Engineer: The target is ribosomal protein eL8/eL30/eS12/Gadd45 domain-containing protein, from a Candidatus Woesearchaeota archaeon: MKELKSLIEKGQVTVGTDLTLKNLRLGKIEKVLITKNCPADVREEILRFSDEVKIEQIDKTNIELGTICKKPYAISIIGYLKEK

The starting antibody Fv, numbered sequentially along each chain, is: VH: EVQLQESGPSLVKPSQTLSLTCSVTGDSYSEDKWSWIRKFPGNKLEYMGYIRYGGRRKYHPSLKSRISITRDTSKNQYYLQLNSVTTEDTATYYCASTLLDVWGAGTTVTVSS VL: DIVLTQSPATLSVTPGDSVSLSCRASQSIDFLLHWYQQKSHESPRLLIKYAKTSVSGIPSRFSGSGSGTDFTLSINSVETEDFGMYFCQQTHIKVRTFGGGTKLEIK

Computed backbone of the complex, before any changes:
Amino acid sequence: MKELKSLIEKGQVTVGTDLTLKNLRLGKIEKVLITKNCPADVREEILRFSDEVKIEQIDKTNIELGTICKKPYAISIIGYLKEK
Amino acid sequence: EVQLQESGPSLVKPSQTLSLTCSVTGDSYSEDKWSWIRKFPGNKLEYMGYIRYGGRRKYHPSLKSRISITRDTSKNQYYLQLNSVTTEDTATYYCASTLLDVWGAGTTVTVSS
Amino acid sequence: DIVLTQSPATLSVTPGDSVSLSCRASQSIDFLLHWYQQKSHESPRLLIKYAKTSVSGIPSRFSGSGSGTDFTLSINSVETEDFGMYFCQQTHIKVRTFGGGTKLEIK
């Protein structure tokens, strides 16, 4: 979690559903975090990649993750970009 | 709704290449991954591999040396090639959507001399 | 590879009975387990996704439970159209695999 703020500042993660899905389809994501209260339809979209990338459900709400990322909105999905 | 239909030969000789086509029709807006699965005599299912719309593919390790899955996006068709077939490749072959929630009718291929 | 072991291999029941079908994974697959039905001369049909999630158009008598390595498909009050093969399938990171199947047949 502490590392997440640094990675966001370095542009090494995707924040939010649309950007994460775009990069998943391009094969650029190595891991995805989903919040425990991620909306069901969003969660299912991400889970379609479960046999390609690591998916971790974290014990945080999307409001809590938004706060960790210093955003004024809820964040359900974080994608970790592959190196390079 | 999306519909899938397999086509190809019903009989292939040993050592030849098995070539099958999956034709996709209807509303496939949400589908981005197309799989090939086969069912052996004795009701055993094997996931063979997939191709995504963007061309990325993944194969079952036991088939990796013999399998090729390709696509023609202009025809909305997906292809399976299995090289150097033996009688053990006799099966019913299916194509299916991303979560295997829509399947084709299947096509039975017998490998026999 | 992740091996899915289904038991029993065959289950003989009378219509109206309630039954449970087991699927056990060789390592944890979290909730990434799906159930399919295949009747004679038909393609497989998805019944339950992600261990417990109902699929539109599937009768409510079908339900799923479990997580990790132990999963169950329950059929409450079996009907005559329910006889056939039942397969579990996993989508954990690695190659997808199927269980060996359970045959549900009339007693």
């Amino acid at each position: 979690m502490k590392e997440l703020k640094s990675l966001i500042e370095k542009g090494q993660v995707t924040v939010g559903t649309d950007l994460t899905l775009k990069n998943l389809r391009l094969g650029k994501i190595e891991k995805v975090l989903i919040t425990k209260n991620c909306p069901a339809d969003v969660r299912e979209e991400i889970l379609r990649f479960s046999d390609e990338v690591k998916i971790e459900q974290i014990d945080k709400t999307n409001i809590e993750l938004g706060t960790i990322c210093k955003k004024p909105y809820a964040i359900s999905i974080i994608g970790y970009l592959k190196e390079k | 709704e999306v519909q899938l239909q397999e086509s190809g030969p019903s009989l292939v000789k040993p050592s030849q290449t098995l070539s099958l086509t999956c034709s996709v029709t209807g509303d496939s807006y949400s589908e981005d991954k197309w799989s090939w699965i086969r069912k052996f005599p004795g009701n055993k299912l094997e996931y063979m591999g997939y191709i995504r719309y963007g061309g990325r593919r993944k194969y079952h390790p036991s088939l990796k040396s013999r399998i090729s899955i390709t696509r023609d996006t202009s025809k909305n068709q997906y292809y399976l090639q299995l090289n150097s077939v033996t009688t053990e490749d006799t099966a019913t072959y299916y194509c299916a959507s991303t979560l295997l929630d829509v399947w084709g009718a299947g096509t039975t291929v017998t490998v026999s001399s | 590879d992740i091996v899915l072991t289904q038991s029993p291999a065959t289950l003989s029941v009378t219509p109206g009975d309630s039954v449970s079908l087991s699927c056990r994974a060789s390592q944890s697959i979290d909730f990434l387990l799906h159930w399919y039905q295949q009747k004679s001369h038909e393609s497989p049909r998805l019944l339950i996704k992600y261990a417990k999630t109902s699929v539109s158009g599937i009768p409510s008598r079908f339900s799923g439970s479990g997580s990790g390595t132990d999963f169950t498909l329950s059929i409450n009050s079996v009907e005559t159209e329910d006889f056939g093969m039942y397969f579990c399938q996993q989508t954990h990171i690695k190659v997808r695999t199927f269980g060996g199947g359970t045959k549900l047949e009339i007693k």

Analyst: Every structure here is predicted, and every verdict on binding is computed from those structures rather than measured.

Engineer: Writing H: for heavy, L: for light and target residues unprefixed, what do H:R56K and H:T98P do? The arginine, in CDR-H2, salt-bridges E52 and hydrogen-bonds to R25's backbone. The threonine, in CDR-H3, rests against R48.

Analyst: The modelled interaction gets much weaker, and no reliable binding arrangement emerges. Lysine's shorter reach or proline's backbone restriction could be responsible.

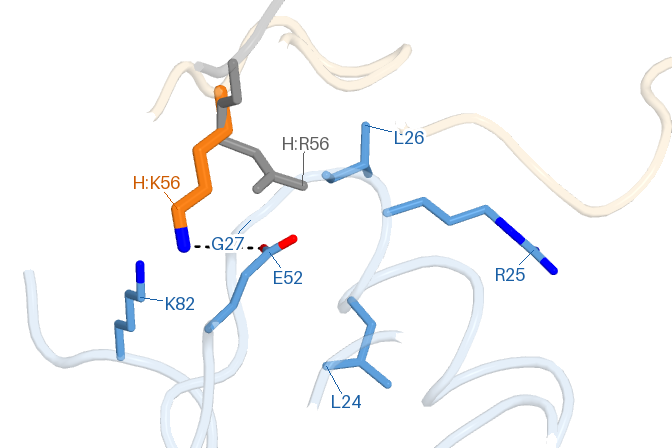
H:R56K near R25 and E52, with the old side chain gray, the new one orange and target residues blue. In every panel, a dashed line is a polar contact in that particular model; the text counts only contacts that most of the models share.

Engineer: What about H:E31P, H:R52Y and L:T91H? H:E31 grazes R48, H:R52 lies against F49 and salt-bridges E52, and L:T91, in CDR-L3, hydrogen-bonds with S50 and D51.

Analyst: This variant is modelled as far weaker, with its placement uncertain. It removes a positive charge facing E52 and may crowd S50 with a ring.

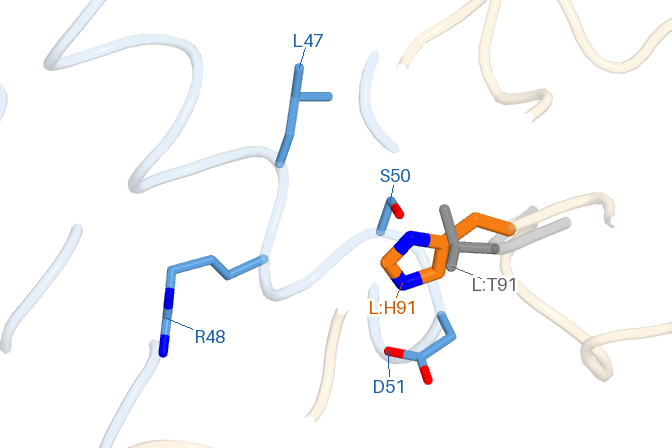
L:T91H beside S50 and D51.

Engineer: Suppose L:T91V comes with L:F31Q, whose CDR-L1 phenylalanine sits against R43 and L47?

Analyst: The modelled interaction weakens. Valine keeps only the backbone hydrogen bond to S50, and glutamine finds no lasting partner. Losing the aromatic cover over hydrophobic L47 is a plausible cost.

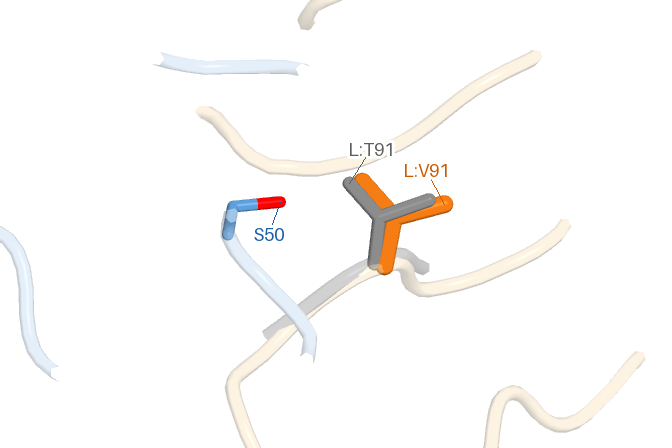
L:T91V next to S50.

Engineer: And H:K33R with H:Y50E? The CDR-H1 lysine salt-bridges D51 and E52 and bonds to R48's backbone, while the tyrosine hydrogen-bonds to E52.

Analyst: The modelled interaction is much weaker, leaving no dependable picture of the complex. Glutamate would probably be repelled by the acidic D51 and E52.

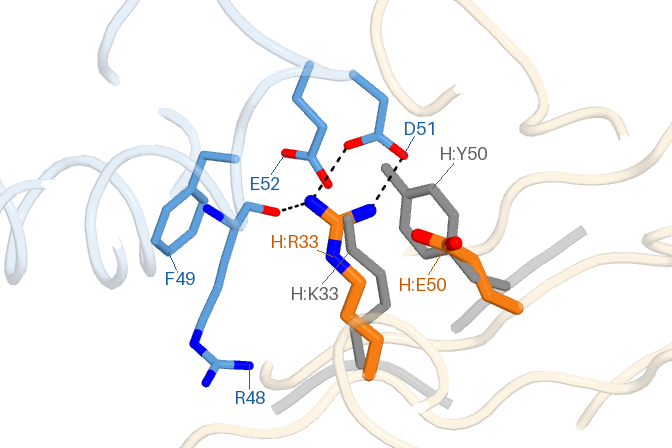
H:K33R and H:Y50E with R48, D51 and E52.

Engineer: What if L:T91V, at the S50 and D51 contact, is paired with H:L99Y? That CDR-H3 leucine has no consistent target contact.

Analyst: The modelled interaction gets stronger, making this the working design. Tyrosine lies against R48 and hydrogen-bonds to it, valine keeps the backbone bond to S50, and L:Y50 gains a bond to L47's backbone. H:K33 loses its E52 bridge and H:T98 leaves R48. An aromatic ring suits arginine's flat charged group, which may explain the gain, though neither replacement is tested alone.

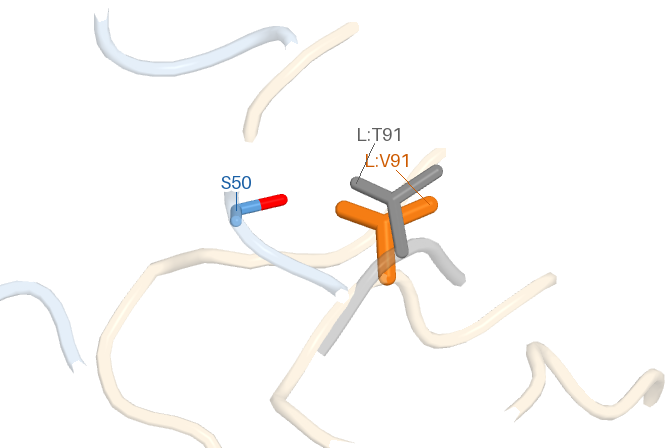
L:T91V alongside S50.

Engineer: From there, how do H:Y50H, L:H92Y and L:I93G fare? H:Y50 bonds to E52 and L:H92 brushes S50 and D51. L:I93 touches V53 and pairs backbones with S50.

Analyst: They weaken the modelled interaction. The new histidine still bonds to E52, and H:R52 gains a bridge to D51, but the new tyrosine and glycine only skim S50. Removing isoleucine probably sacrifices both hydrophobic contact and the loop shape that supports backbone pairing.

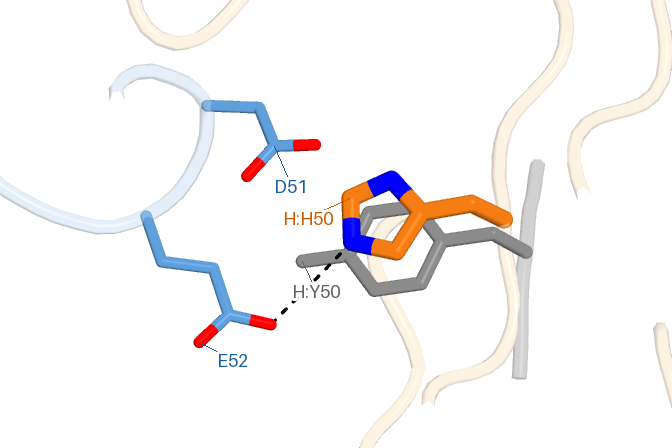
H:Y50H beside D51 and E52.

Engineer: What comes of H:K33R with L:L32H? The lysine now bridges only D51, and the CDR-L1 leucine rests on S50.

Analyst: A weaker modelled interaction. Arginine keeps the bridge, while histidine turns to I55 and bonds to its backbone. H:R56 loses its bond to R25. Leaving S50 may matter, but the contacts give no clear explanation.

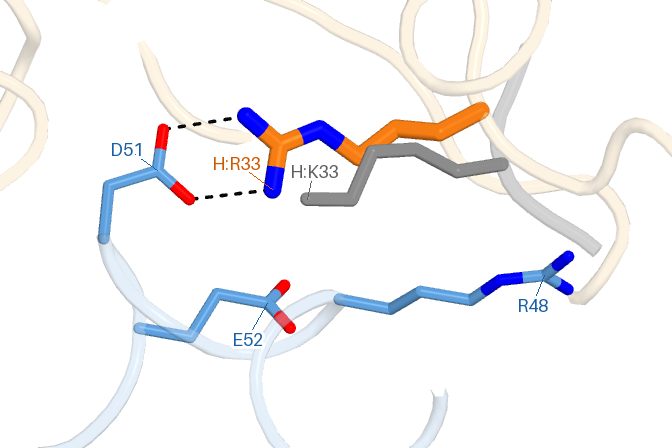
H:K33R with R48, D51 and E52.

Engineer: Consider H:R56N, L:F31W and L:V91F. The arginine contacts R25, G27 and E52, the phenylalanine touches L47 and Q57, and the valine's backbone bonds to S50.

Analyst: The modelled interaction becomes far weaker, and the binder has no convincing position. Two enlarged light-chain side chains may be too much for the space around L47 and S50.

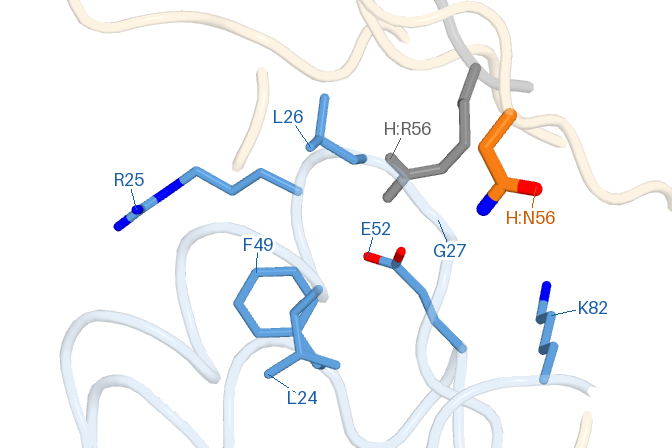
H:R56N near R25, G27 and E52.

Engineer: How about H:K58F, H:Y99H and L:V91A? The lysine bonds to D51's backbone, the tyrosine to R48, and the valine to S50.

Analyst: Much weaker, in the model. Phenylalanine makes no steady contact, histidine touches R48 without the hydrogen bond, and alanine hardly reaches S50 or D51. New contacts elsewhere apparently cannot offset three lost hydrogen bonds.

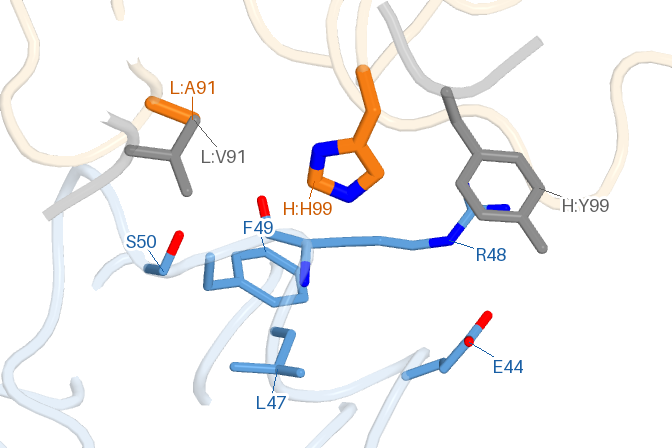
H:Y99H and L:V91A around R48 and S50.

Engineer: Take H:K33R, H:R56I and L:K94F. H:K33 bridges D51, H:R56 contacts R25, G27 and E52, and L:K94, in CDR-L3, pairs backbones with D51.

Analyst: The modelled interaction strengthens, and all three enter the working design. H:R33 bridges both D51 and E52, and isoleucine settles against hydrophobic L26. Phenylalanine keeps the backbone pairing and leans on D51, while L:V91 gains its own backbone bond there. Position H:56 evidently can do without a charge, perhaps because H:R33 now serves E52.

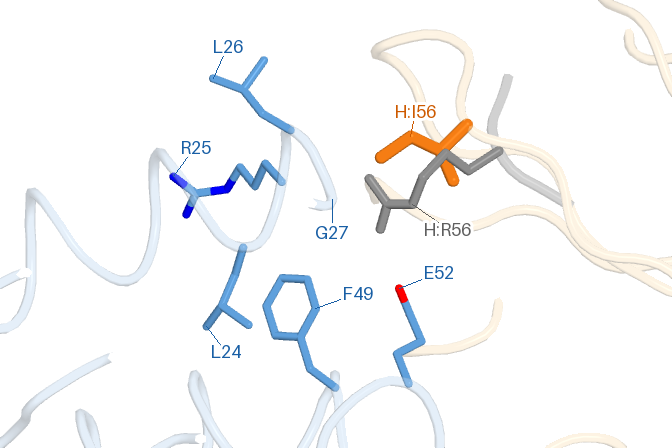
H:R56I near R25, L26 and E52.

Engineer: What happens with H:Y53E and L:F94G? That CDR-H2 tyrosine has no regular target contact, and the phenylalanine meets D51 through both ring and backbone.

Analyst: The result is a stronger modelled interaction, so both carry into the working design. Glutamate only grazes R25, and H:I56 loses its hold on L26. Glycine retains the backbone bond to D51, while neighbouring L:I93 gains backbone pairing with S50 and contact with D51 and E52. Removing the ring may let the loop sit closer.

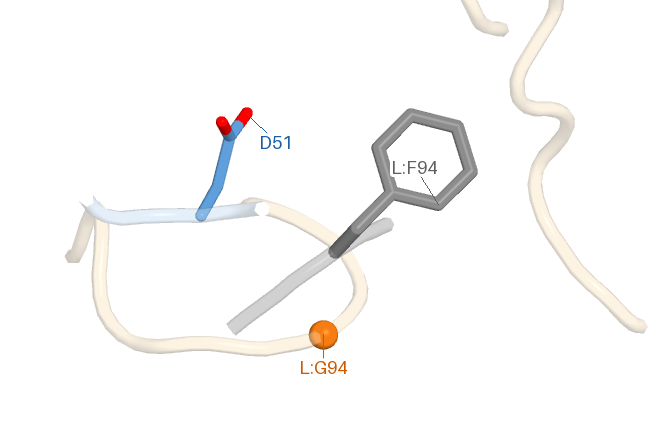
L:F94G next to D51.

Engineer: And H:Y99K, L:F31K and L:G94H? The tyrosine covers R48, the phenylalanine covers L47 and Q57, and the glycine bonds to D51's backbone.

Analyst: The modelled interaction weakens sharply, with no trustworthy arrangement. The lysines would put positive charge near R48 and R43 while removing two aromatic surfaces, which likely suits this helix poorly.

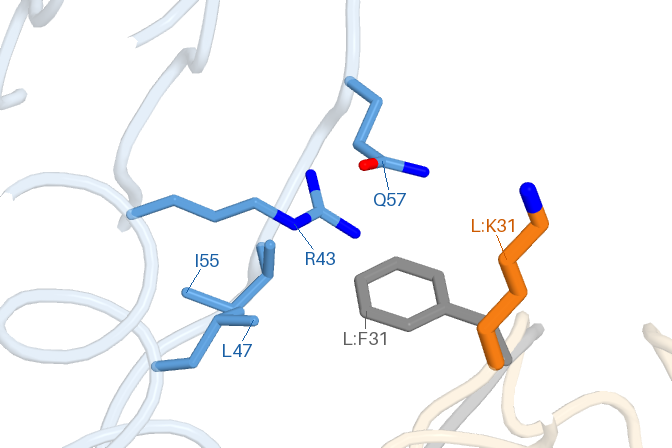
L:F31K laid onto the earlier design's pose, with R43, L47 and Q57.

Engineer: What do H:I56L and L:Y50K give? The isoleucine lightly touches R25 through G27 and E52. The CDR-L2 tyrosine lies on L47 and bonds to its backbone.

Analyst: A far weaker modelled interaction, again without a settled position. I suspect the lysine more, since it removes a ring and its hydroxyl from L47, but the two effects cannot be separated.

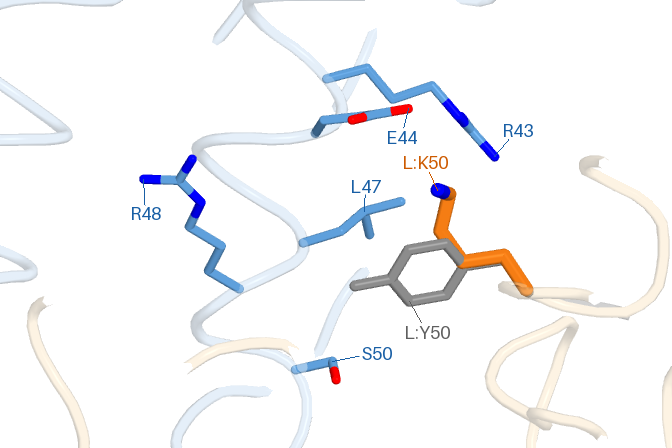
L:Y50K laid onto the earlier design's pose, with E44, L47 and R48.

Engineer: How do L:F31N, L:V91T and L:G94N compare? The phenylalanine contacts L47 and Q57, the valine's backbone bonds to S50 and D51, and the glycine's to D51.

Analyst: The modelled interaction gets much weaker. L:N31 has no stable contact, threonine keeps only the S50 bond, and L:N94 still pairs with D51. L:Y50 and L:I93 also lose their hydrogen bonds to L47 and S50, suggesting that the light chain's whole fit loosens.

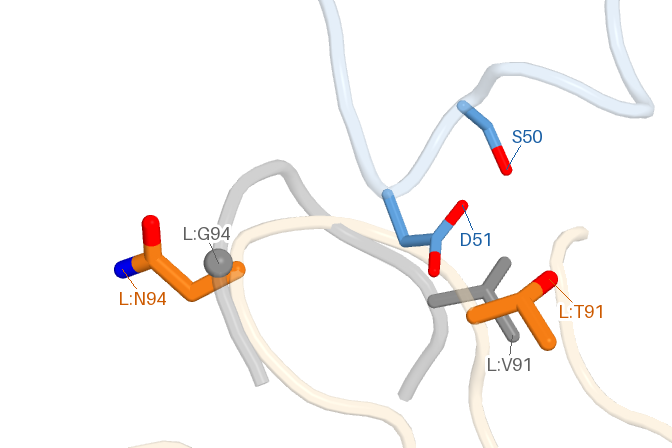
L:V91T and L:G94N beside S50 and D51.

Engineer: What about L:L32P and L:Y50F? The leucine rests on S50, and the tyrosine supplies both a ring and a hydrogen bond at L47.

Analyst: They leave the modelled interaction far weaker. Proline scarcely touches L47 and S50. Phenylalanine lies against E44 and L47 but lacks the hydroxyl for the hydrogen bond, and H:R33 loses its D51 bridge. Either a distorted CDR-L1 or the missing hydroxyl could contribute.

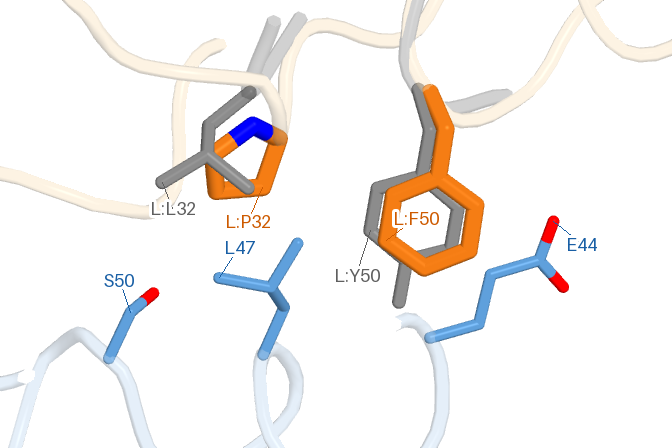
L:Y50F and L:L32P with E44, L47 and S50, the old binder laid onto the new pose.

Engineer: Suppose H:R33K accompanies H:R52E? H:R33 bridges D51. H:R52 bridges E52, lies against R25 and F49, and bonds to the backbones of L24 and R25.

Analyst: The modelled interaction is greatly weakened. Lysine bridges both D51 and E52 and bonds to R48's backbone, so it looks well accommodated. Glutamate gives up the arginine's whole network and sits close to the like-charged E52, making it the likelier cause.

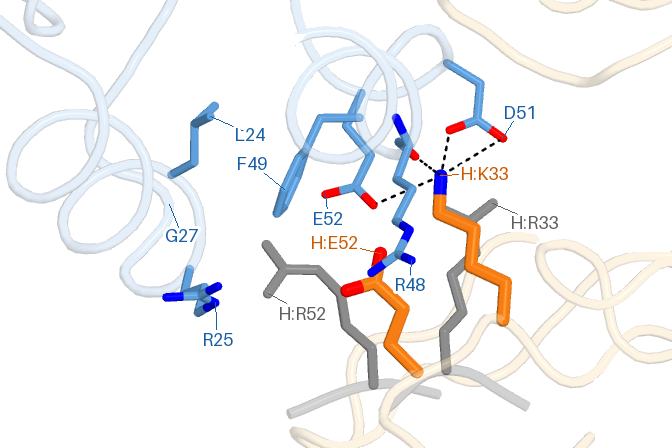
H:R33K and H:R52E among R25, F49, D51 and E52.

Engineer: And H:Y99D with L:F31K, replacing the ring on R48 and the ring on L47 and Q57?

Analyst: The modelled interaction gets weaker. Aspartate touches R48 and forms a salt bridge with it, but lysine has no lasting contact. An exposed charge pair probably cannot repay the loss of two aromatic contacts.

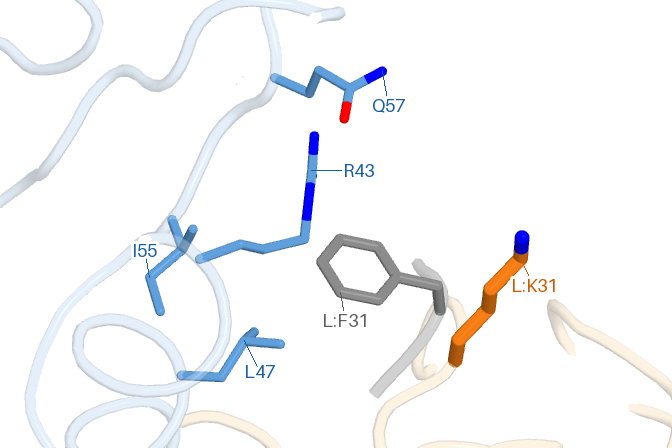
L:F31K near R43, L47 and Q57.

Engineer: Which design comes out best overall?

Analyst: The one carrying H:K33R, H:Y53E, H:R56I, H:L99Y, L:T91V and L:K94G. Its modelled interaction is far stronger than the starting design's, and its interface is confidently predicted. Its sequence is: VH: EVQLQESGPSLVKPSQTLSLTCSVTGDSYSEDRWSWIRKFPGNKLEYMGYIREGGIRKYHPSLKSRISITRDTSKNQYYLQLNSVTTEDTATYYCASTYLDVWGAGTTVTVSS VL: DIVLTQSPATLSVTPGDSVSLSCRASQSIDFLLHWYQQKSHESPRLLIKYAKTSVSGIPSRFSGSGSGTDFTLSINSVETEDFGMYFCQQVHIGVRTFGGGTKLEIK

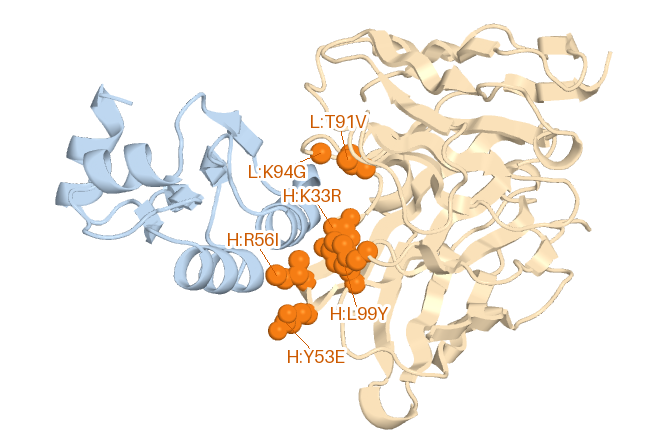
The final complex, with the target pale blue, the binder pale orange and side chains that differ from the start as orange spheres.

Engineer: So what does this target want from a binder?

Analyst: The predictions favor positive charge around D51 and E52, from H:R33, L:R96 and especially H:R52, which also reaches the backbones of L24 and R25. H:Y50 adds a hydrogen bond to E52, and framework residue L:K49 pairs with E44.

Along the helix, they favor aromatic side chains: H:Y99 on R48, and L:F31 and L:Y50 on L47, with the L:Y50 hydroxyl bonding to the backbone. At S50 and D51, they favor a close-fitting CDR-L3 that binds through its backbone, with compact valine at L:91, hydrophobic isoleucine at L:93 and glycine at L:94. Neighbouring L:L32 covers S50.

They disfavor acids at H:50 or H:52, rings at L:91, proline at H:31, H:98 or L:32, and trading the helix-facing aromatics for polar or charged residues. Because replacements always come in groups here, each preference is an inference from the pattern across variants.